Mutating a minibinder against a bacterial GIY-YIG domain-containing protein

Target, a bacterial GIY-YIG domain-containing protein (possibly one domain of it): MFYIYVLESLKNDSLYIGWTTDLKKRLQEHNQGLNLSTKRHKPWKLIYYEACLNKKDAARREKWLKSTHGWRMFKARIREYVHEKSKDLNRNSTTG

Starting minibinder, 63 residues: DDSFALRLLKQPPDSDDNVVVVAYTRTRDDGSVVVYAYVQPEYRPYLREWARRLLELFEASRQ

Folding the sequences together gives this model.
């Protein structure tokens, strides 16, 4: 199985997309600071994954999620369902 | 309450036929977590075991 996964930083709202054949080990590595791209904003939690049987399918799927279109669809779906956004933020321009 | 809830999707989150399993979480403002999962029909008999393993991964990541 080839996993494409998304992590969310518990330190801020940043997201990281990766792929692996061992999801548990990879998550531990990110939270141990062994990846330079994710070390700064550890700890990380797993919020999403996909499984593919074929490496080429997984690689194509990762590129899709990292693309502007794929990323936008993914974020809209996850953010709309994960967290009810405050409507008070829509009025930020009236106070500033 | 910090209980987990599982919700099964009848349709994949997108139309990519090469994806066997999709799973993701929502954390609500009260701290509760909902897991959404889609599994291709051939893999449905394993859905609850797979969902349990997913919850264990998310739980471990929250320490």
């Amino acid at each position: 199985m080839f996993y494409i996964y998304v992590l969310e930083s518990l330190k801020n709202d940043s997201l990281y997309i990766g792929w692996t054949t061992d999801l548990k080990k990879r998550l531990q590595e990110h939270n141990q600071g062994l990846n330079l791209s994710t070390k700064r904003h550890k700890p990380w939690k797993l919020i999403y994954y996909e499984a593919c049987l074929n490496k080429k399918d997984a690689a194509r799927r990762e590129k899709w999620l990292k693309s502007t279109h794929g990323w936008r669809m993914f974020k809209a779906r996850i953010r709309e369902y994960v967290h009810e956004k405050s409507k008070d933020l829509n009025r930020n321009s009236t106070t500033g | 309450d910090d209980s987990f809830a599982l919700r099964l999707l009848k349709q994949p989150p997108d139309s990519d036929d090469n994806v066997v399993v999709v799973a993701y979480t929502r954390t609500r403002d009260d701290g509760s977590v909902v897991v959404y999962a889609y599994v291709q029909p051939e893999y449905r008999p394993y859905l609850r075991e797979w969902a349990r393993r997913l919850l264990e991964l998310f739980e471990a990541s929250r320490q």

The binder's second strand paired with a target strand through backbone hydrogen bonds to Ile47, Tyr49 and Ala51. Its helix lay against target Leu23, Lys24, Leu46, Ile47 and Tyr49, and a loop reached target Arg61 and Arg77. All structures and binding effects here were computed, not measured, and may be mistaken. Each variant was compared with the reference, meaning the best design up to that point, and all mutations were in the binder.

Ala23Ile/Tyr24Thr ranked worse than the starting design. On the pairing strand, Ala23 had rested against target Tyr49, and Tyr24 against target Tyr48 and Ile78. The variant could not be placed reliably, so lost aromatic packing is only a possible explanation.

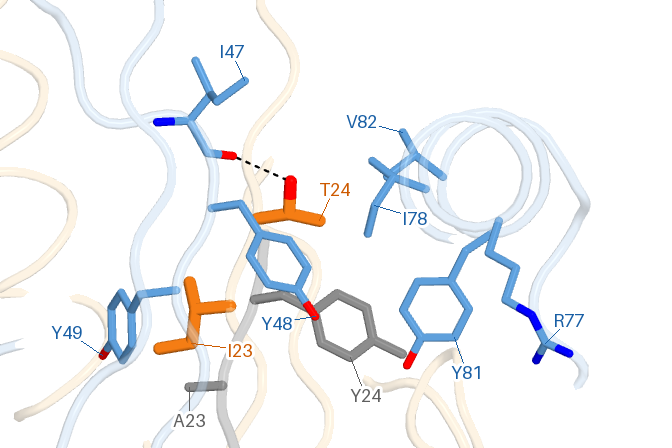
Ala23Ile/Tyr24Thr near target Tyr48, Tyr49 and Ile78, with old side chains gray, new ones orange and target residues blue. Here and below, any dashes link polar atoms that lie close in one sampled model; the text goes by what most predictions agree on, which may be fewer bonds.

Thr25Ala/Arg53Leu made the modelled interaction far stronger and became the reference. Strand residue 25 kept its backbone bond to target Ile47. In the helix, Arg53 had lacked a steady partner, whereas leucine packed against target Leu23, Lys24 and Tyr49, plausibly suiting that largely nonpolar surface. Binder Glu56 also gained a salt bridge to target Lys24, and binder Trp50 a hydrogen bond to target Tyr49.

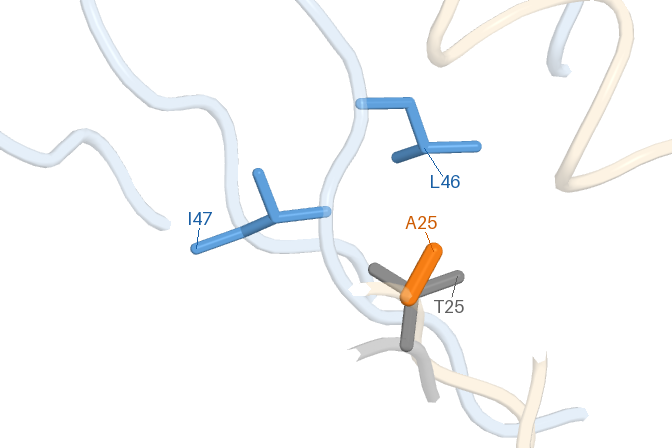
Thr25Ala beside target Leu46 and Ile47.

Val20Met/Leu57Val ranked far worse, with no dependable binding pose. Strand residue Val20 had touched target Met1 and Leu53, while helix residue Leu57 had sat among target Leu23, Lys24, Leu27 and Leu46. Disturbing either hydrophobic contact could have been responsible.

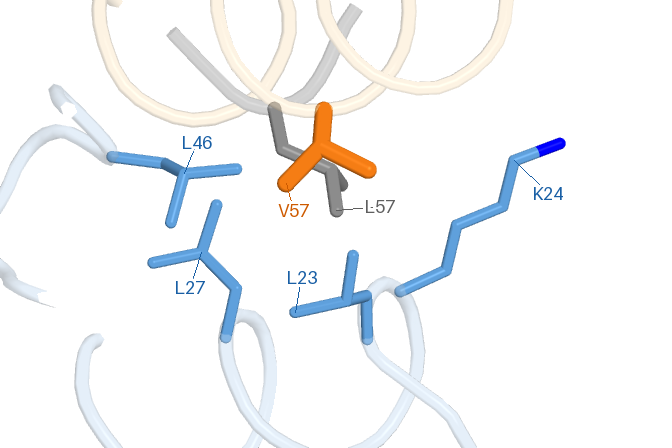
Leu57Val among target Leu23, Lys24, Leu27 and Leu46.

Val21Ala/Arg26Lys left the ranking about the same and was not kept. Alanine gave up valine's packing against target Tyr49 and Ala51 but retained the backbone bond to Ala51. Lysine only grazed target Val82, where arginine had packed. Neither original strand side chain seemed essential, although a new backbone bond from binder Asn18 to target Leu53 may have compensated.

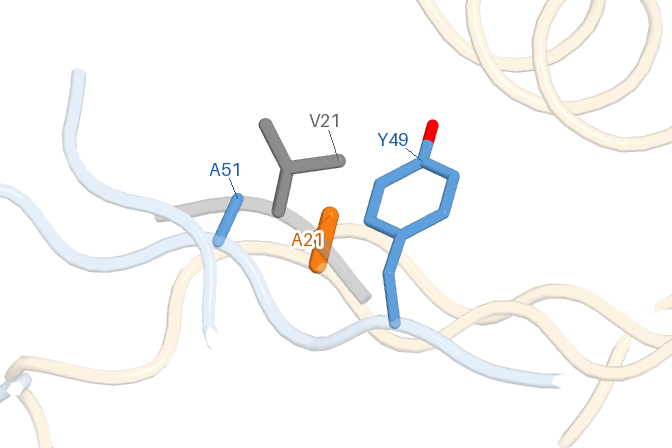
Val21Ala next to target Tyr49 and Ala51.

With Leu54Phe/Leu57Val, the modelled interaction became much weaker. Both helix positions kept their packing partners, including target Leu46, Ile47 and Tyr49 for residue 54, but residue 57 lost its backbone bond to target Leu46. Shape probably mattered here as well as hydrophobicity, since phenylalanine is bulkier than leucine and valine is shorter and less suited to helices.

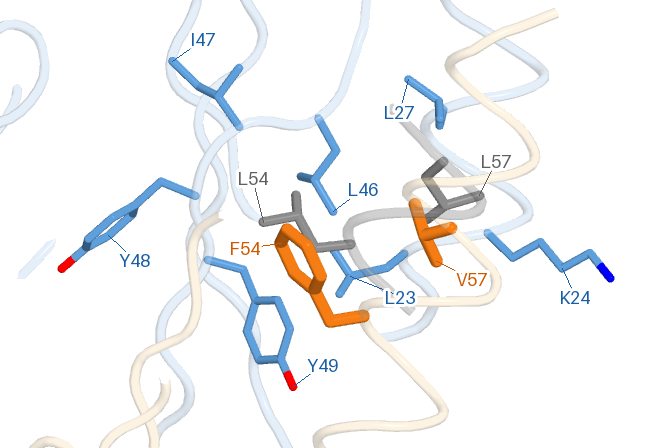
Leu54Phe/Leu57Val facing target Leu23, Leu27, Leu46, Ile47 and Tyr49.

Asn18Asp/Ala23Leu ranked roughly level with the reference, which stayed in place. Loop residue 18 traded a hydrogen bond to target Asp57 for a close approach of two negative charges. Leu23 in the binder preserved alanine's backbone bond and packing with target Tyr49, suggesting room for a larger side chain.

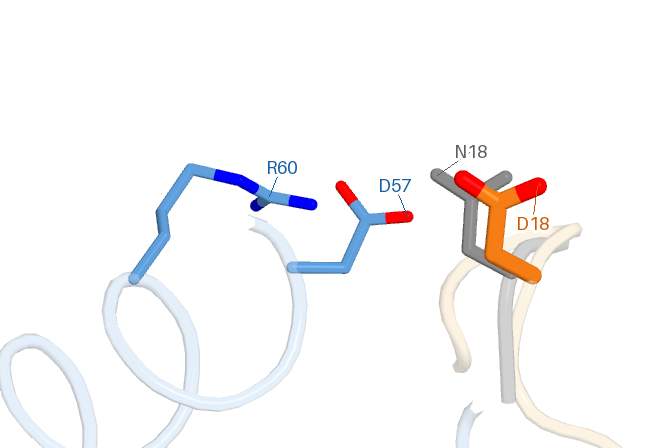
Asn18Asp near target Asp57 and Arg60.

Val21Ile/Tyr36Phe ranked far worse and gave no trustworthy pose. Val21 had packed against target Tyr49 and Ala51, while Tyr36, on the third strand, had only brushed target Tyr81 and Val82. Those contacts do not explain why such conservative mutations cost so much.

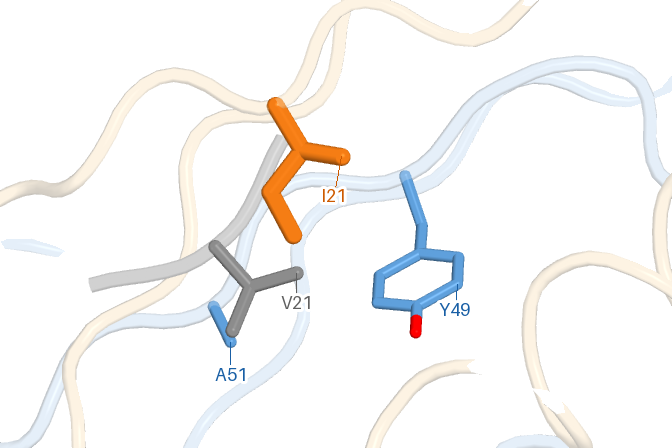
Val21Ile laid onto the reference pose beside target Tyr49 and Ala51.

Val22Phe/Leu57Thr also fell far down the ranking, again without a reliable placement. A phenyl ring may have crowded target Tyr48 and Glu50, where strand residue Val22 had fitted. Alternatively, short, polar threonine may have been a poor match for the target leucines around binder position 57.

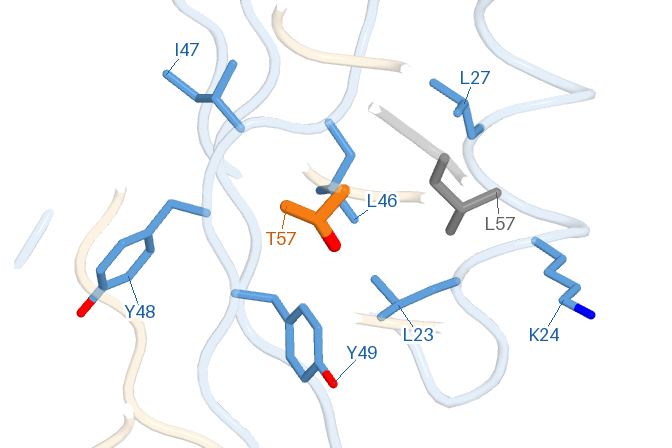
Leu57Thr overlaid on the reference pose near target Leu23, Leu27 and Leu46.

Ala23Leu/Ala25Thr greatly weakened the modelled interaction. The backbone bonds to target Tyr49 and Ile47 survived. Binder Val21 and Leu53 lost their packing against target Tyr49, but that had also happened in the neutral Asn18Asp/Ala23Leu variant. The comparison points to the restored threonine and suggests that alanine at 25 contributed to the earlier gain, though the contacts do not show why.

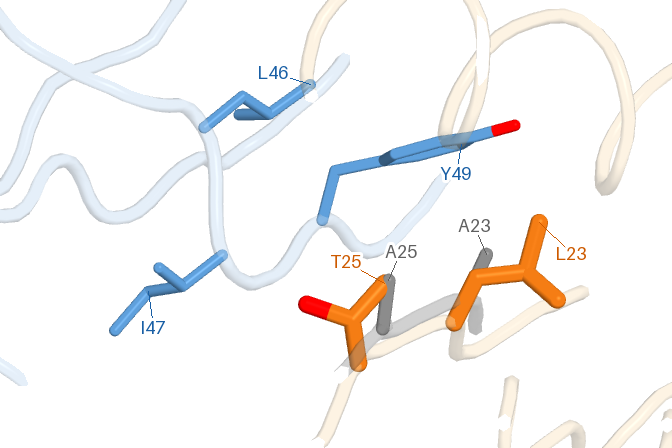
Ala23Leu/Ala25Thr along target Leu46, Ile47 and Tyr49.

Val22His/Leu57Trp ranked worse. Histidine added hydrogen bonds to target Tyr48 and Glu50. Tryptophan reached target Gln28 but left Leu23 and Lys24, and binder Glu56 lost its salt bridge to that lysine. The large ring possibly cost more at the helix than the new bonds could repay.

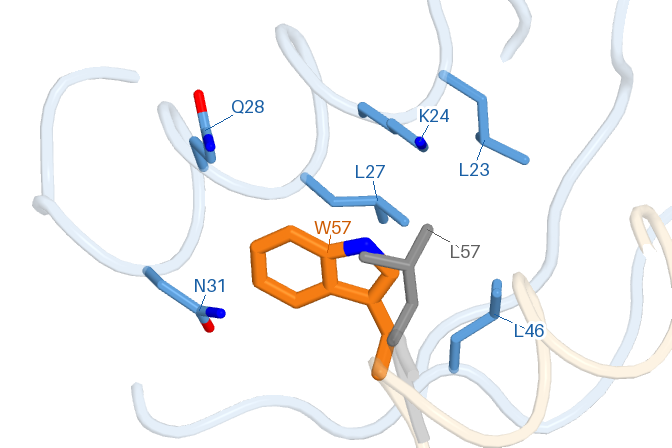
Leu57Trp with target Leu23, Lys24, Leu27, Gln28 and Leu46.

For Arg7Asn/Leu9Asn, the modelled interaction was far weaker. Residue 7, on the first strand, only skimmed target Lys85 before and after. Loop residue 9 stayed against target Tyr81 and even added a hydrogen bond to it. Losing a nonpolar partner for that ring, or a positive charge, may have hurt.

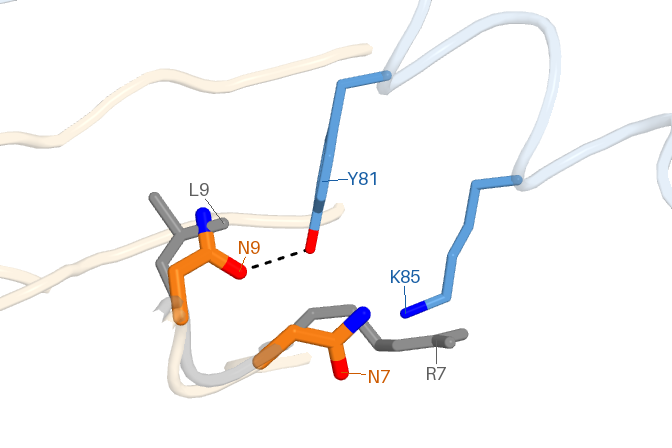
Arg7Asn/Leu9Asn near target Tyr81 and Lys85.

Val21Tyr/Arg26Trp ranked much worse. The aromatics kept the old partners, target Tyr49 and Ala51 for residue 21 and target Val82 for residue 26. However, binder Ala23 and Leu53 both stopped packing against target Tyr49, so the added bulk may have unsettled neighboring contacts.

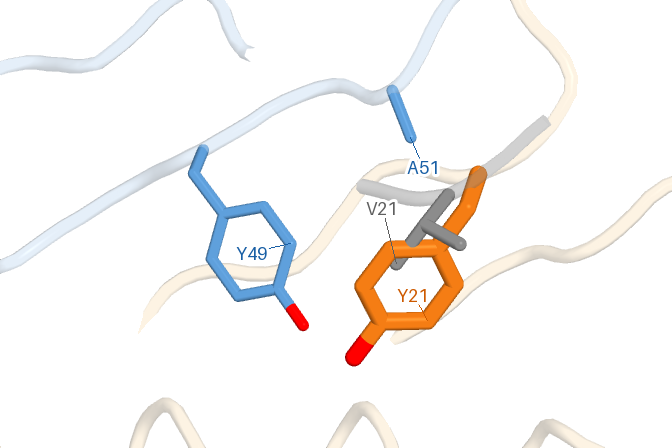
Val21Tyr against target Tyr49 and Ala51.

Pro12Gln/Val19Tyr gave a much weaker modelled interaction. Both sites lay in a loop, and residue 12 had no lasting target contact in either form. Tyrosine kept valine's packing against target Glu50 and added hydrogen bonds to Glu50 and Arg61, while binder Tyr24 lost target Ile78. Removing the rigid proline or accommodating the ring may have outweighed those bonds.

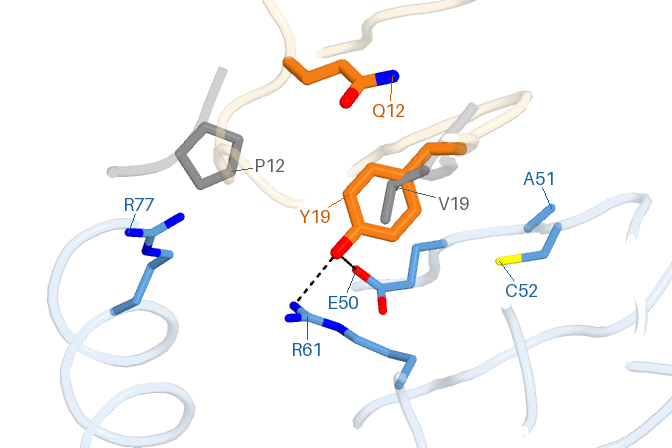
Pro12Gln/Val19Tyr near target Glu50, Arg61 and Arg77.

Tyr43Thr/Leu53Ala ranked far worse, and its position on the target was uncertain. Loop residue Tyr43 had made only glancing contact with the target's Leu53, whereas the binder's Leu53 had spanned target Leu23, Lys24 and Tyr49. Trimming the leucine is the likelier cause, but it was not tested alone.

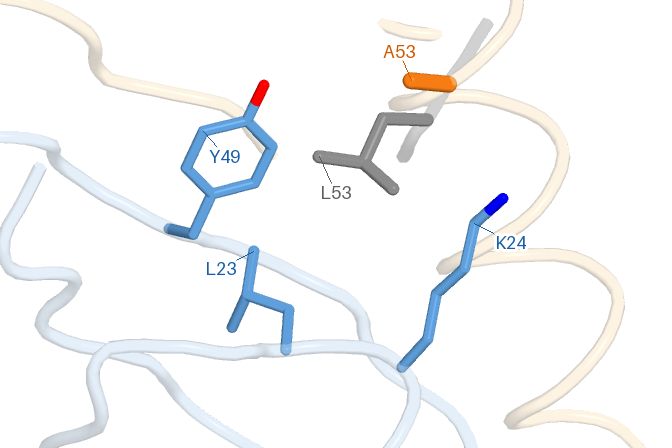
Leu53Ala placed on the reference pose by target Leu23, Lys24 and Tyr49.

Ala23Ser/Leu57Met weakened the modelled interaction. Serine kept alanine's contacts with target Tyr49, and methionine kept leucine's packing partners but not its backbone bond to target Leu46. Binder Leu53 also slipped off target Leu23. A polar group beside the ring or a more flexible helix side chain could have loosened the fit.

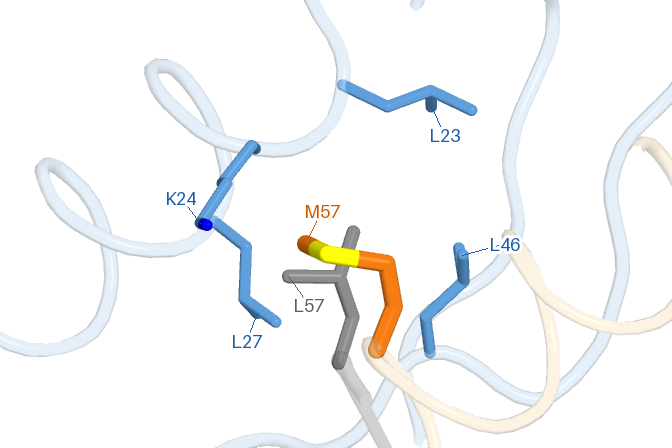
Leu57Met among target Leu23, Lys24, Leu27 and Leu46.

Ala5Asp/Val33Pro ranked better and was carried forward as the reference. Neither loop residue 5 nor third-strand residue 33 touched the target consistently, before or after. Elsewhere, binder Ser61 gained a hydrogen bond to target Asn31, and binder Val21 lost its packing against target Tyr49. The benefit was presumably indirect and cannot be assigned to either mutation.

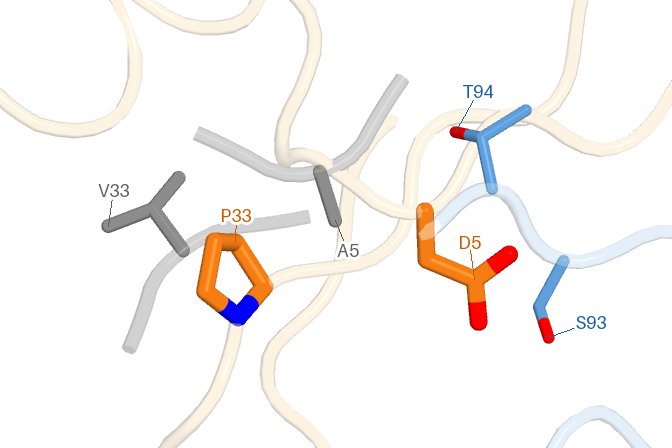
Ala5Asp/Val33Pro shown with target Ser93 and Thr94.

Asp5Pro/Phe58Leu ranked far worse than that new reference. Residue 5 still had no steady contact. Helix residue Phe58 had covered target Lys45 and Ile47, but leucine reached only Lys45. The binder shifted, losing the links from its Glu56 to target Lys24 and its Ser61 to target Asn31. The ring may have anchored the helix, although the proline could also have contributed.

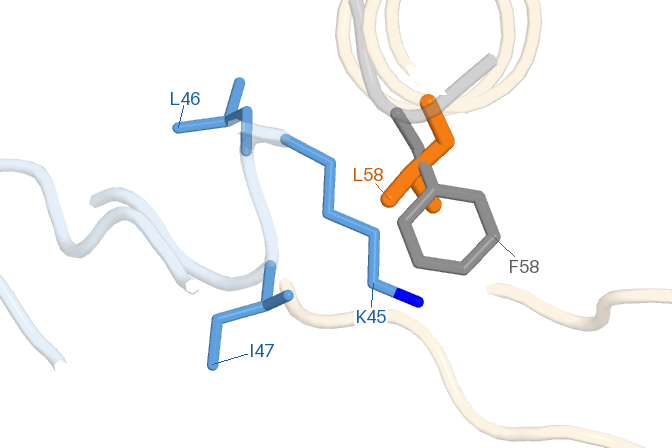
Phe58Leu beside target Lys45, Leu46 and Ile47.

The best design overall was Ala5Asp/Thr25Ala/Val33Pro/Arg53Leu, which ranked far better than the start and had a confidently predicted interface.

Its sequence: DDSFDLRLLKQPPDSDDNVVVVAYARTRDDGSPVVYAYVQPEYRPYLREWARLLLELFEASRQ

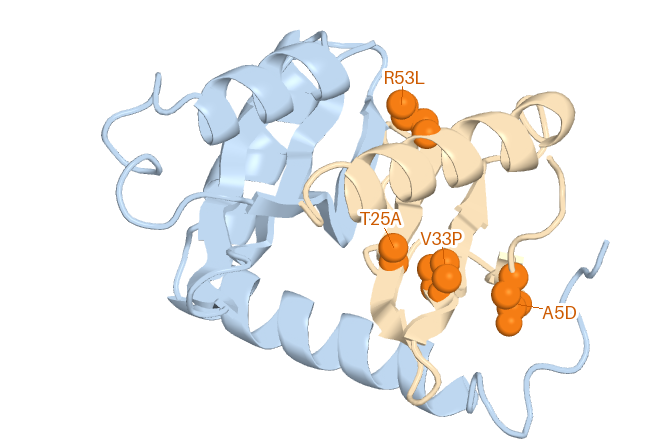
The final complex, with the target pale blue, the binder pale orange and side chains changed from the start as orange spheres.

Against this target, the predictions favored a binder strand at positions 20 to 25 paired with target Ile47, Tyr49 and Ala51, with Val22 and Tyr24 packing against target Tyr48. Alanine appeared preferable to threonine at 25. Position 21 accepted valine or alanine, and 23 accepted alanine or leucine.

On the binder helix, they favored leucines at 53, 54 and 57 over the patch formed by target Leu23, Leu27, Leu46 and Tyr49, plus phenylalanine at 58 over target Ile47. Polar contacts bordered this core, with binder Asp14, Glu56 and Ser61 meeting target Arg61, Lys24 and Asn31, respectively.

Because mutations came in pairs, the cautions are inferences. The predictions argued against replacing binder Leu57, shrinking 53 or 58, enlarging 21, or adding hydrogen bonds at the expense of existing nonpolar packing.